Thiamine-phosphate synthase, an enzyme of vitamin B1 biosynthesis, was the target of this 66-residue minibinder. The site, on a protein from Bacillales, was a largely helical surface where nonpolar side chains lay among charged and polar ones.

Target sequence: MFKKPSIYFIMGTANVKDEEPLTVLEDALQAGITHFQLREKGKGALVGSELVAFAQACKRLCKIYGVPFIVNDDVELALSVQADGIHLGQGDWKEGVKEVITSKGMVLGRSVHTMHEAKDAIRSGADYLGVGSVFPTLTKPDAEHEVGASTSLIRELHERFPNIPVIGIGGIEPSNVHVVWEAGATGVAVISCICKTSERREVISKLSPPLKIERRAR

Starting binder sequence: SEEVRRAYRKQFLNLGRIVKRYFMREYGMTEEEAKAELLRVFKGDRDFPLYDTFTDEEVRAIVAEV

Structure prediction before any mutation:
Amino acid sequence: MFKKPSIYFIMGTANVKDEEPLTVLEDALQAGITHFQLREKGKGALVGSELVAFAQACKRLCKIYGVPFIVNDDVELALSVQADGIHLGQGDWKEGVKEVITSKGMVLGRSVHTMHEAKDAIRSGADYLGVGSVFPTLTKPDAEHEVGASTSLIRELHERFPNIPVIGIGGIEPSNVHVVWEAGATGVAVISCICKTSERREVISKLSPPLKIERRAR
Amino acid sequence: SEEVRRAYRKQFLNLGRIVKRYFMREYGMTEEEAKAELLRVFKGDRDFPLYDTFTDEEVRAIVAEV
Repeated sequence: MFKKPSIYFIMGTANVKDEEPLTVLEDALQAGITHFQLREKGKGALVGSELVAFAQACKRLCKIYGVPFIVNDDVELALSVQADGIHLGQGDWKEGVKEVITSKGMVLGRSVHTMHEAKDAIRSGADYLGVGSVFPTLTKPDAEHEVGASTSLIRELHERFPNIPVIGIGGIEPSNVHVVWEAGATGVAVISCICKTSERREVISKLSPPLKIERRAR
Repeated sequence: SEEVRRAYRKQFLNLGRIVKRYFMREYGMTEEEAKAELLRVFKGDRDFPLYDTFTDEEVRAIVAEV
């Protein structure tokens, strides 16, 4: 399901300019992402049949690479395309949704910002938690910004609930990702640093934690 | 509907070209072999009702265009 290190790629069509979104996804899959979330929101987002067709293509491509396909927010879309999982924020959660998700065997992710929200998400059957924003970001303009508190929450969750995967999200890139790993995260979620580069293998390599250093002298 | 068919055709042409290259690159298939494998993948996809939208002949035509 979620093993450290998880490299969790999030993308919608608005995150990609001058390239075909499916090509960007394939490049990321080839480069070694471990999870993909379709997040199709905002002005100009695909809707209706165009959204369903795009989601189905994303899902098929993920399946070829053996990578879980997760849908953001839209439970109806996730059900209609038989996604591997659904990721929900605080405003998207309803008690009846759990029954539907569980009956279909889908993985459930929940975004949380406090220990109280995390405990509620675990109690309600979340399979993993998203914690963010870790760093400032403009990539998710609808996300509430909470700088600094996220790494403390990740560390506390790692200590108190070590069996629940925790994915850090928000403003993460190669230059700052070590903070998230040091806090004890199971994985990191990124959007722009993968979408906006031509060197996806290099970026994903730099996002991964270093291998264990067993005989470090320094 | 025509709108649904157009949306699906667009995405499955895009997907098909990517998956063809994947088979050629990763498995050393010829283009002909890769297209045959792609057709098998499309026909075996219980998770997406491609055949609710397109006939068998239309799917073969999409793969031929890839």

At the outset, the binder's first helix ran from target S49 and A53 toward L61, I64 and Y65, while its second helix and the following loop met target Q56 and R60. All structures were computed rather than measured, so every effect on binding is a prediction.

## Mutant 1: A7→R + L15→T

This mutant's predicted grip on the target was far looser than that of the starting design, which remained the running best. Binder A7 had rested against target S49 and E50, and binder L15 against A57, R60 and L61. No reliable pose emerged, but arginine may have crowded a close approach, or threonine covered too little nonpolar surface.

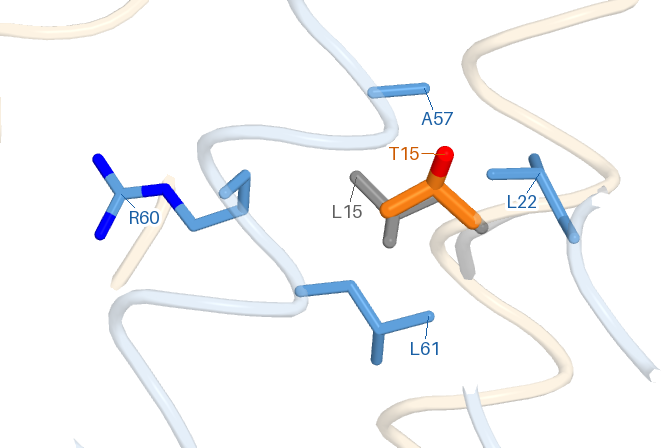
L15→T overlaid on the earlier pose, with the old side chain gray, the new one orange, and target L22, A57, R60 and L61 blue. Dashes in these pictures mark polar contacts in a single prediction; the description keeps to bonds found in a majority of the models.

## Mutant 2: Q11→S + D52→E + D56→E

Modelled binding was far stronger, and all three mutations entered the running best. Binder Q11 had touched target A53 and F54; serine stayed against A53 and hydrogen-bonded to its backbone. Binder Y8 gained packing and a hydrogen bond with target Q56, and binder F42 met target R60. Binder positions 52 and 56 made no lasting contact before or after. A closer fit around the small serine was thus a plausible, though unisolated, cause.

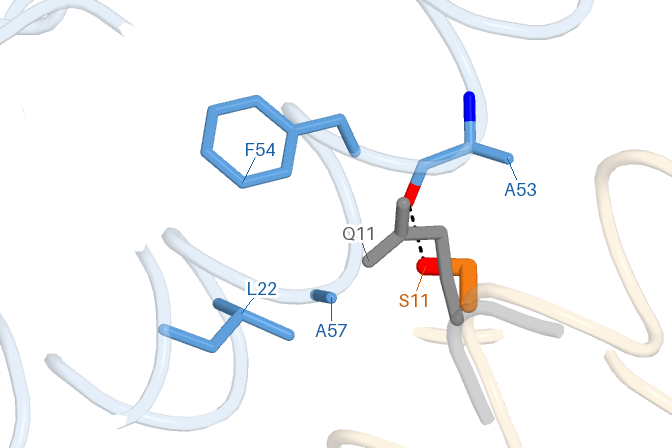
Q11→S beside target L22, A53, F54 and A57.

## Mutant 3: Y8→T + S11→H + I18→Q

The prediction was a large loss, and the mutations were discarded. Binder Y8 had engaged target A53 and Q56, binder S11 target A53, and binder I18 target L22, E26 and L61. The mutant could not be placed with confidence, leaving the lost ring, the bulkier histidine and the polar glutamine all under suspicion.

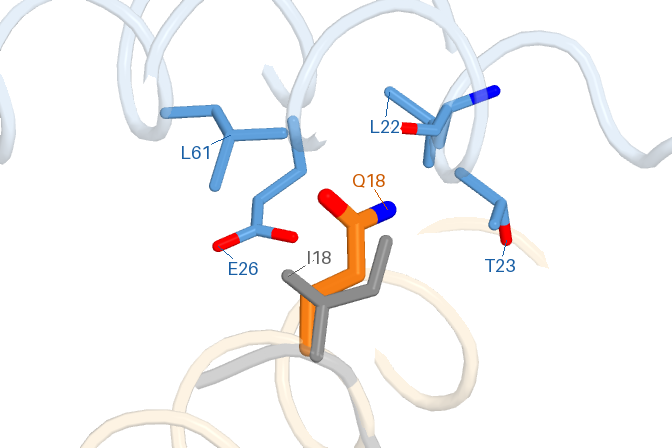
I18→Q overlaid on the earlier pose, with target L22, T23, E26 and L61.

## Mutant 4: Y8→I + V19→F

The computed grip was much looser, and the running best stood. No dependable pose was found. Isoleucine could not supply the hydrogen bond from binder Y8 to target Q56, and phenylalanine may have been too large where binder V19 had met target I64.

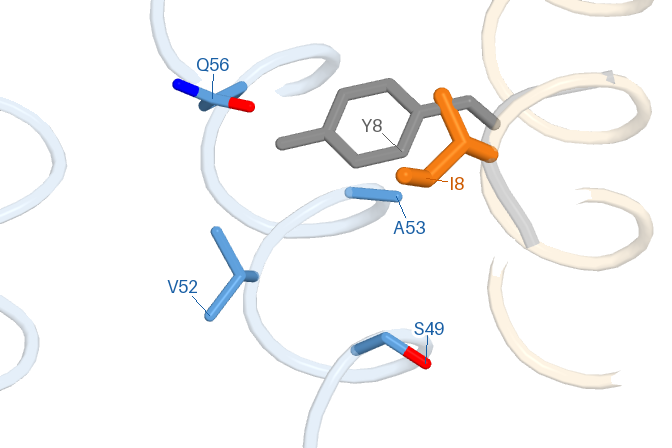
Y8→I overlaid on the earlier pose, with target S49, V52, A53 and Q56.

## Mutant 5: V4→Q + Y8→I

Predicted binding was far weaker than that of the running best, and neither mutation was kept. Binder I8 lay against target S49, E50 and A53, without tyrosine's hold on Q56, and binder S11 lost its hydrogen bond to the target backbone. Binder position 4 only grazed the target in either form, pointing to the missing tyrosine as the likelier cause.

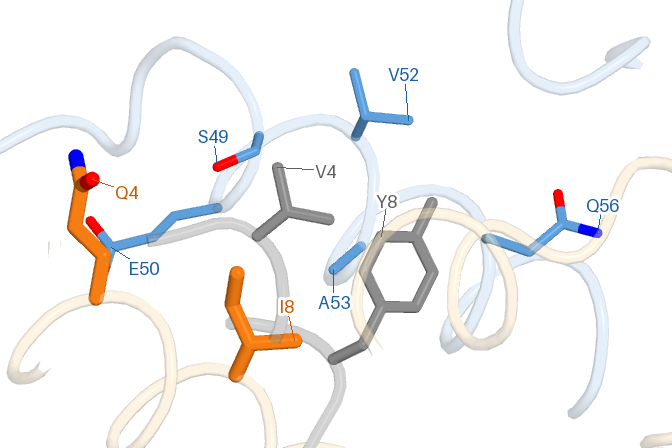
Y8→I and V4→Q beside target S49, E50, V52, A53 and Q56.

## Mutant 6: E3→Q + V4→M + F48→Y

The computed verdict was a large loss, so the set was dropped. Binder positions 3 and 4 still only brushed target S49. In the binder's loop, F48 had covered target Q56 and A57; tyrosine covered Q56 and R60, while binder D47 stopped packing against R60. The added hydroxyl may have been poorly accommodated near the target's nonpolar A57.

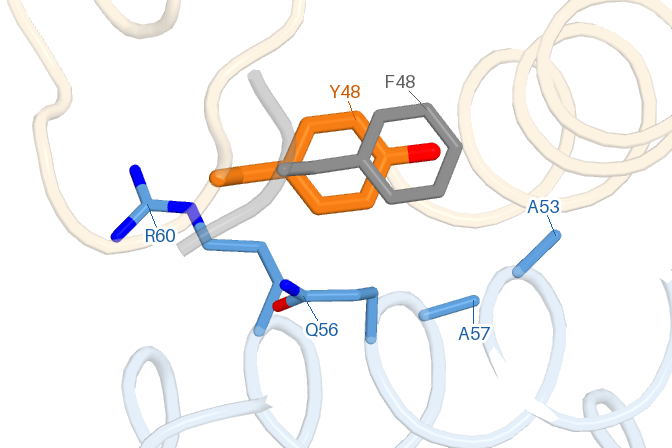
F48→Y beside target A53, Q56, A57 and R60.

## Mutant 7: V4→A + I18→V + D47→N

The expected grip was far looser, and nothing was carried forward. Binder V4 had been marginal, but I18 had sat against target L22, E26 and L61, and binder D47 had formed salt bridges with target K59 and K63. Without a trustworthy pose, reduced nonpolar bulk and the missing negative charge remained only possible explanations.

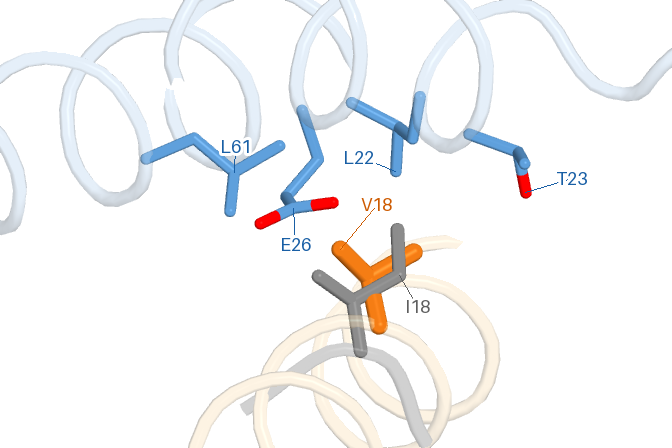
I18→V beside target L22, T23, E26 and L61.

## Mutant 8: E3→L + S11→I

Binding was modelled as much weaker than that of the running best, which was retained. Binder L3 made no steady contact. Binder I11 touched target A53 and F54 but lacked serine's hydrogen bond, and packing was lost between binder Y8 and target Q56, and between binder I18 and target L61. The branched side chain may have wedged the helices apart.

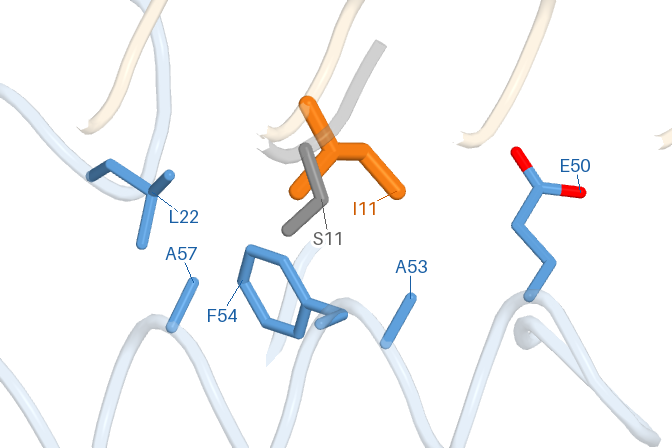
S11→I beside target L22, E50, A53, F54 and A57.

## Mutant 9: V41→I + A64→E

The predicted result was a large loss, and the pair was set aside. On the binder's second helix, I41 packed against target R60, which valine had only skimmed; binder position 64 stayed outside the interface. However, binder F42 lost its packing with R60, as did binder D47 with target K59 and R60. The larger residue perhaps displaced more useful neighbours.

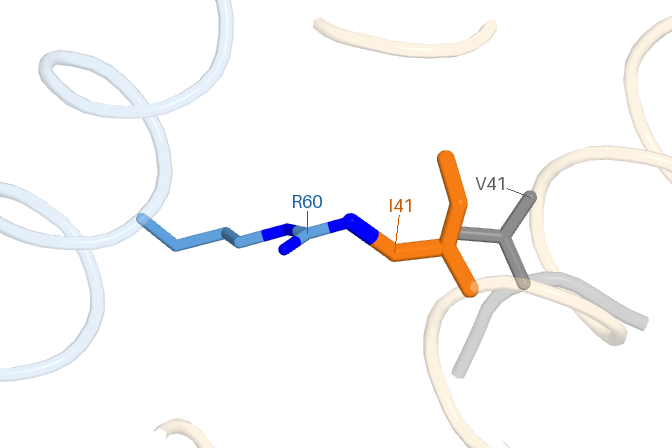
V41→I beside target R60.

## Mutant 10: R5→K + Y27→K

The modelled grip was tighter than before, and this mutant became the running best. Both positions lay on the binder's first helix, and neither had a steady target partner before or after. Binder S11 even lost its hydrogen bond to the backbone of target A53, so the contacts did not explain the gain.

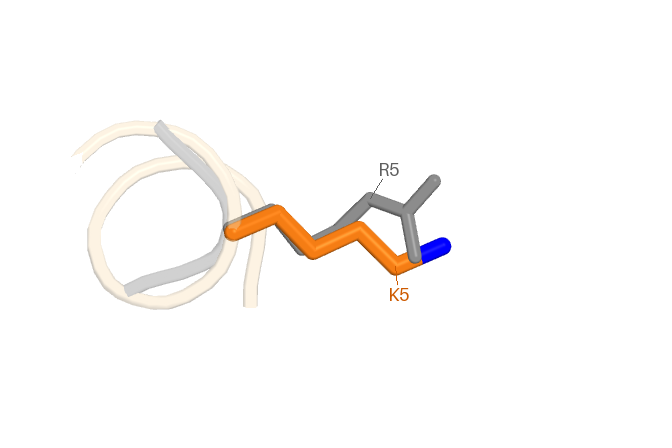
R5→K, with no target residue near enough to be drawn.

## Mutant 11: V19→A + R21→T + F48→E

Computed binding fell far below that of the running best, and the mutations were dropped. Binder A19 nearly lost hold of target I64, and T21 gave up arginine's faint contact with target T23. Binder E48 exchanged ring packing on target Q56, A57 and R60 for salt bridges with K59 and R60, while binder R25 lost its bridge to target E26. The new charge pairs apparently could not repay these losses.

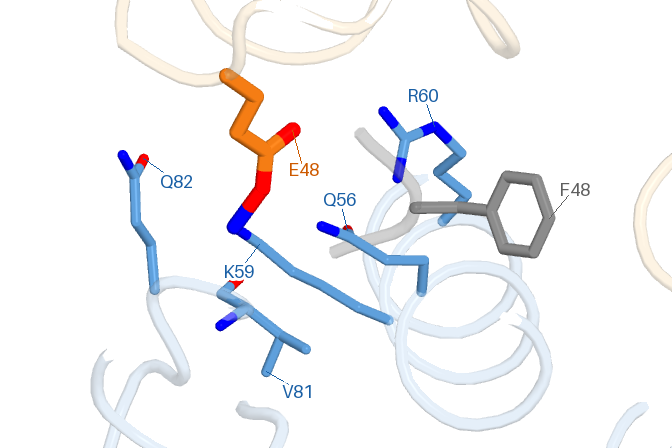
F48→E with the old binder overlaid on the new pose, beside target Q56, K59, R60, V81 and Q82.

## Mutant 12: I18→S + Y22→I

The prediction was a large loss, leaving the running best unchanged. Binder S18 hydrogen-bonded to target E26 but no longer covered L22 and L61. Binder I22 kept tyrosine's partners, target I64 and Y65, although binder V19 slipped off I64. New polar links from binder R21 and R25, to target E26 and Q30 respectively, seemed a poor trade for nonpolar burial.

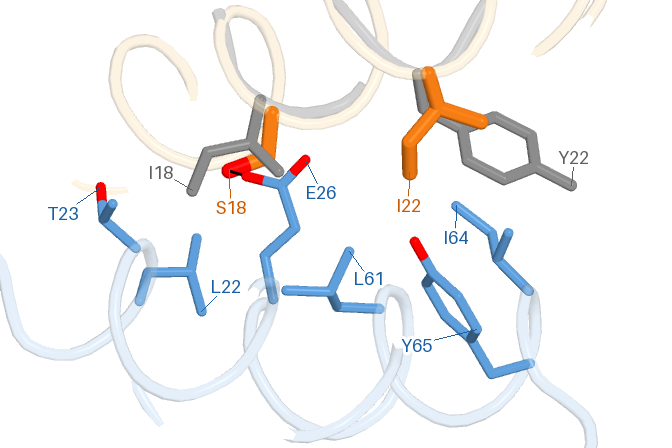
I18→S and Y22→I beside target L22, T23, E26, L61, I64 and Y65.

## Mutant 13: E26→D + F48→N

The predicted grip was far looser, and neither mutation survived. Binder E26 had scarcely reached target Q30, whereas binder F48 had spanned target Q56, A57 and R60. The pose was uncertain, but replacing that broad ring with a small polar amide was probably the costlier change.

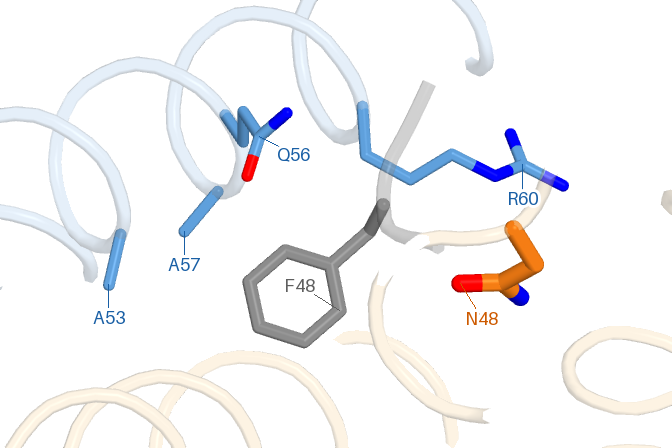
F48→N overlaid on the earlier pose, with target A53, Q56, A57 and R60.

## Mutant 14: R46→L + F48→I

Expected binding was much weaker than that of the running best, which stayed in place. Binder position 46 lost only a glancing contact with target Q82. Binder I48 reached target Q56 and R60 but not A57, while binder I18 left target L61 and binder F42 left R60. Nonpolar character alone appeared insufficient to replace the flat phenyl ring.

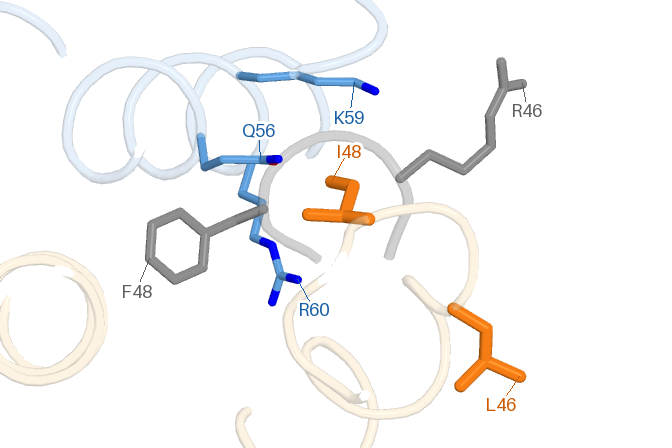
F48→I and R46→L with the old binder overlaid on the new pose, beside target Q56, K59 and R60.

## Mutant 15: F42→Y + D47→Y

The modelled outcome was a large loss, and both mutations were discarded. Binder Y42 lacked phenylalanine's contact with target R60. Binder Y47 merely brushed target Q82, forfeiting aspartate's salt bridges with K59 and K63, and binder Y8 disengaged from target Q56. Removing an acid from this basic patch plausibly contributed.

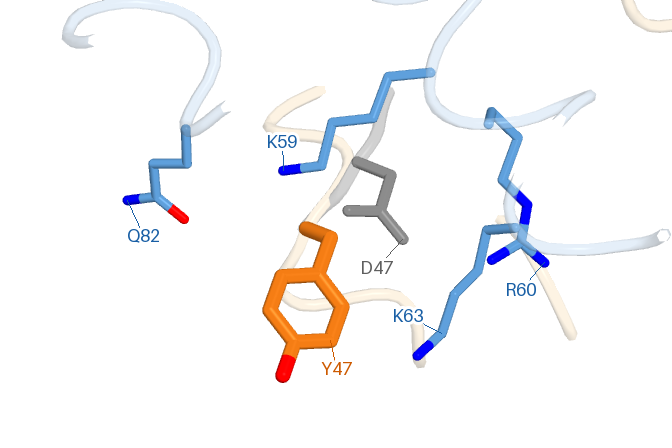
D47→Y beside target K59, R60, K63 and Q82.

## Mutant 16: S11→Y + D47→E

The computed grip was much looser, so the running best held. Binder Y11 spread from target A53 onto E50 and F54, but binder Y8 lost its hydrogen bond to target Q56. Binder E47 kept its charge yet left target K59 and K63 for a hydrogen bond with Q82. Extra bulk at the first position or extra reach at the second may have disturbed the fit.

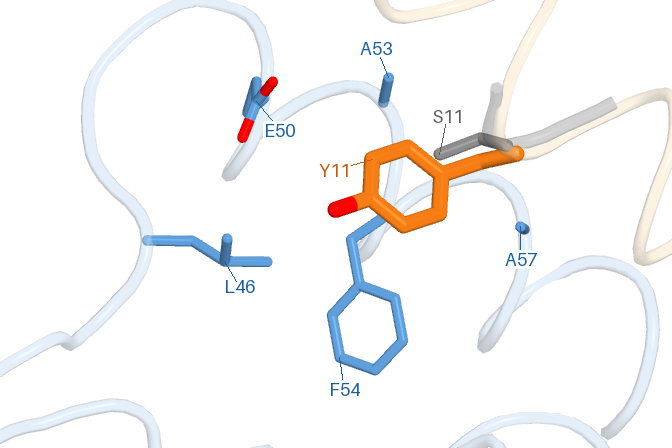
S11→Y beside target L46, E50, A53, F54 and A57.

## Mutant 17: N14→P + T53→I

Predicted binding was stronger than that of the running best, and both mutations were kept. Binder N14 had hydrogen-bonded to target E20; proline instead lay against both E20 and L22. Binder K10 gained a salt bridge with target E50, and binder S11 a hydrogen bond to the backbone of target F54, while binder D45 lost packing with target R60. Proline usually strains a helix, but here it may have adjusted the local fit. Binder I53 made no steady contact, though an indirect role was not excluded.

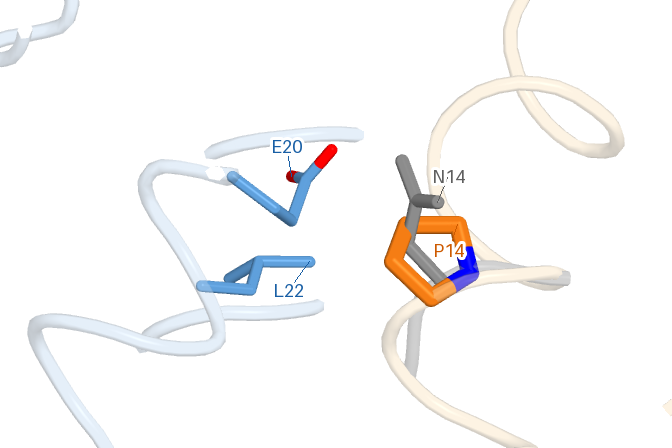
N14→P beside target E20 and L22.

## The resulting design

Mutant 17 was the overall best, predicted to bind far more strongly than the starting design. It carried R5→K + Q11→S + N14→P + Y27→K + D52→E + T53→I + D56→E.

Final binder sequence: SEEVKRAYRKSFLPLGRIVKRYFMREKGMTEEEAKAELLRVFKGDRDFPLYEIFTEEEVRAIVAEV

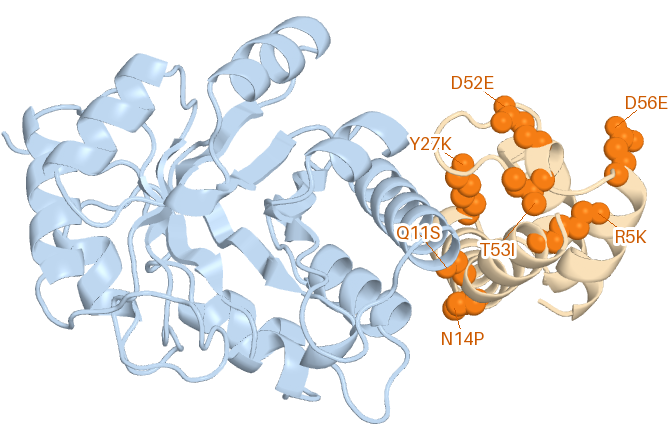
The whole final complex, with the target pale blue, the binder pale orange, and side chains that differ from the start as orange spheres.

Because mutations always came in groups, the preferences at single positions remained inferences. Along the binder's first helix, the predictions favored a small A7, a tyrosine at 8 able to hydrogen-bond to target Q56, and a small serine at 11 near target A53, with proline accepted at 14. Binder L15, I18, V19 and Y22 supplied nonpolar cover for target L22, A57, L61, I64 and Y65. On the flanks, binder K10 and R25 paired with target E50 and E26.

At the target's basic patch, the predictions favored binder phenylalanines at 42 and 48 against target R60, and binder aspartates at 45 and 47, the former pairing with R60 and the latter with K59 and K63. They disfavored bulk at binder position 11, smaller or more polar residues along the nonpolar stripe, and every replacement tried for Y8, D47 or F48, even close chemical relatives.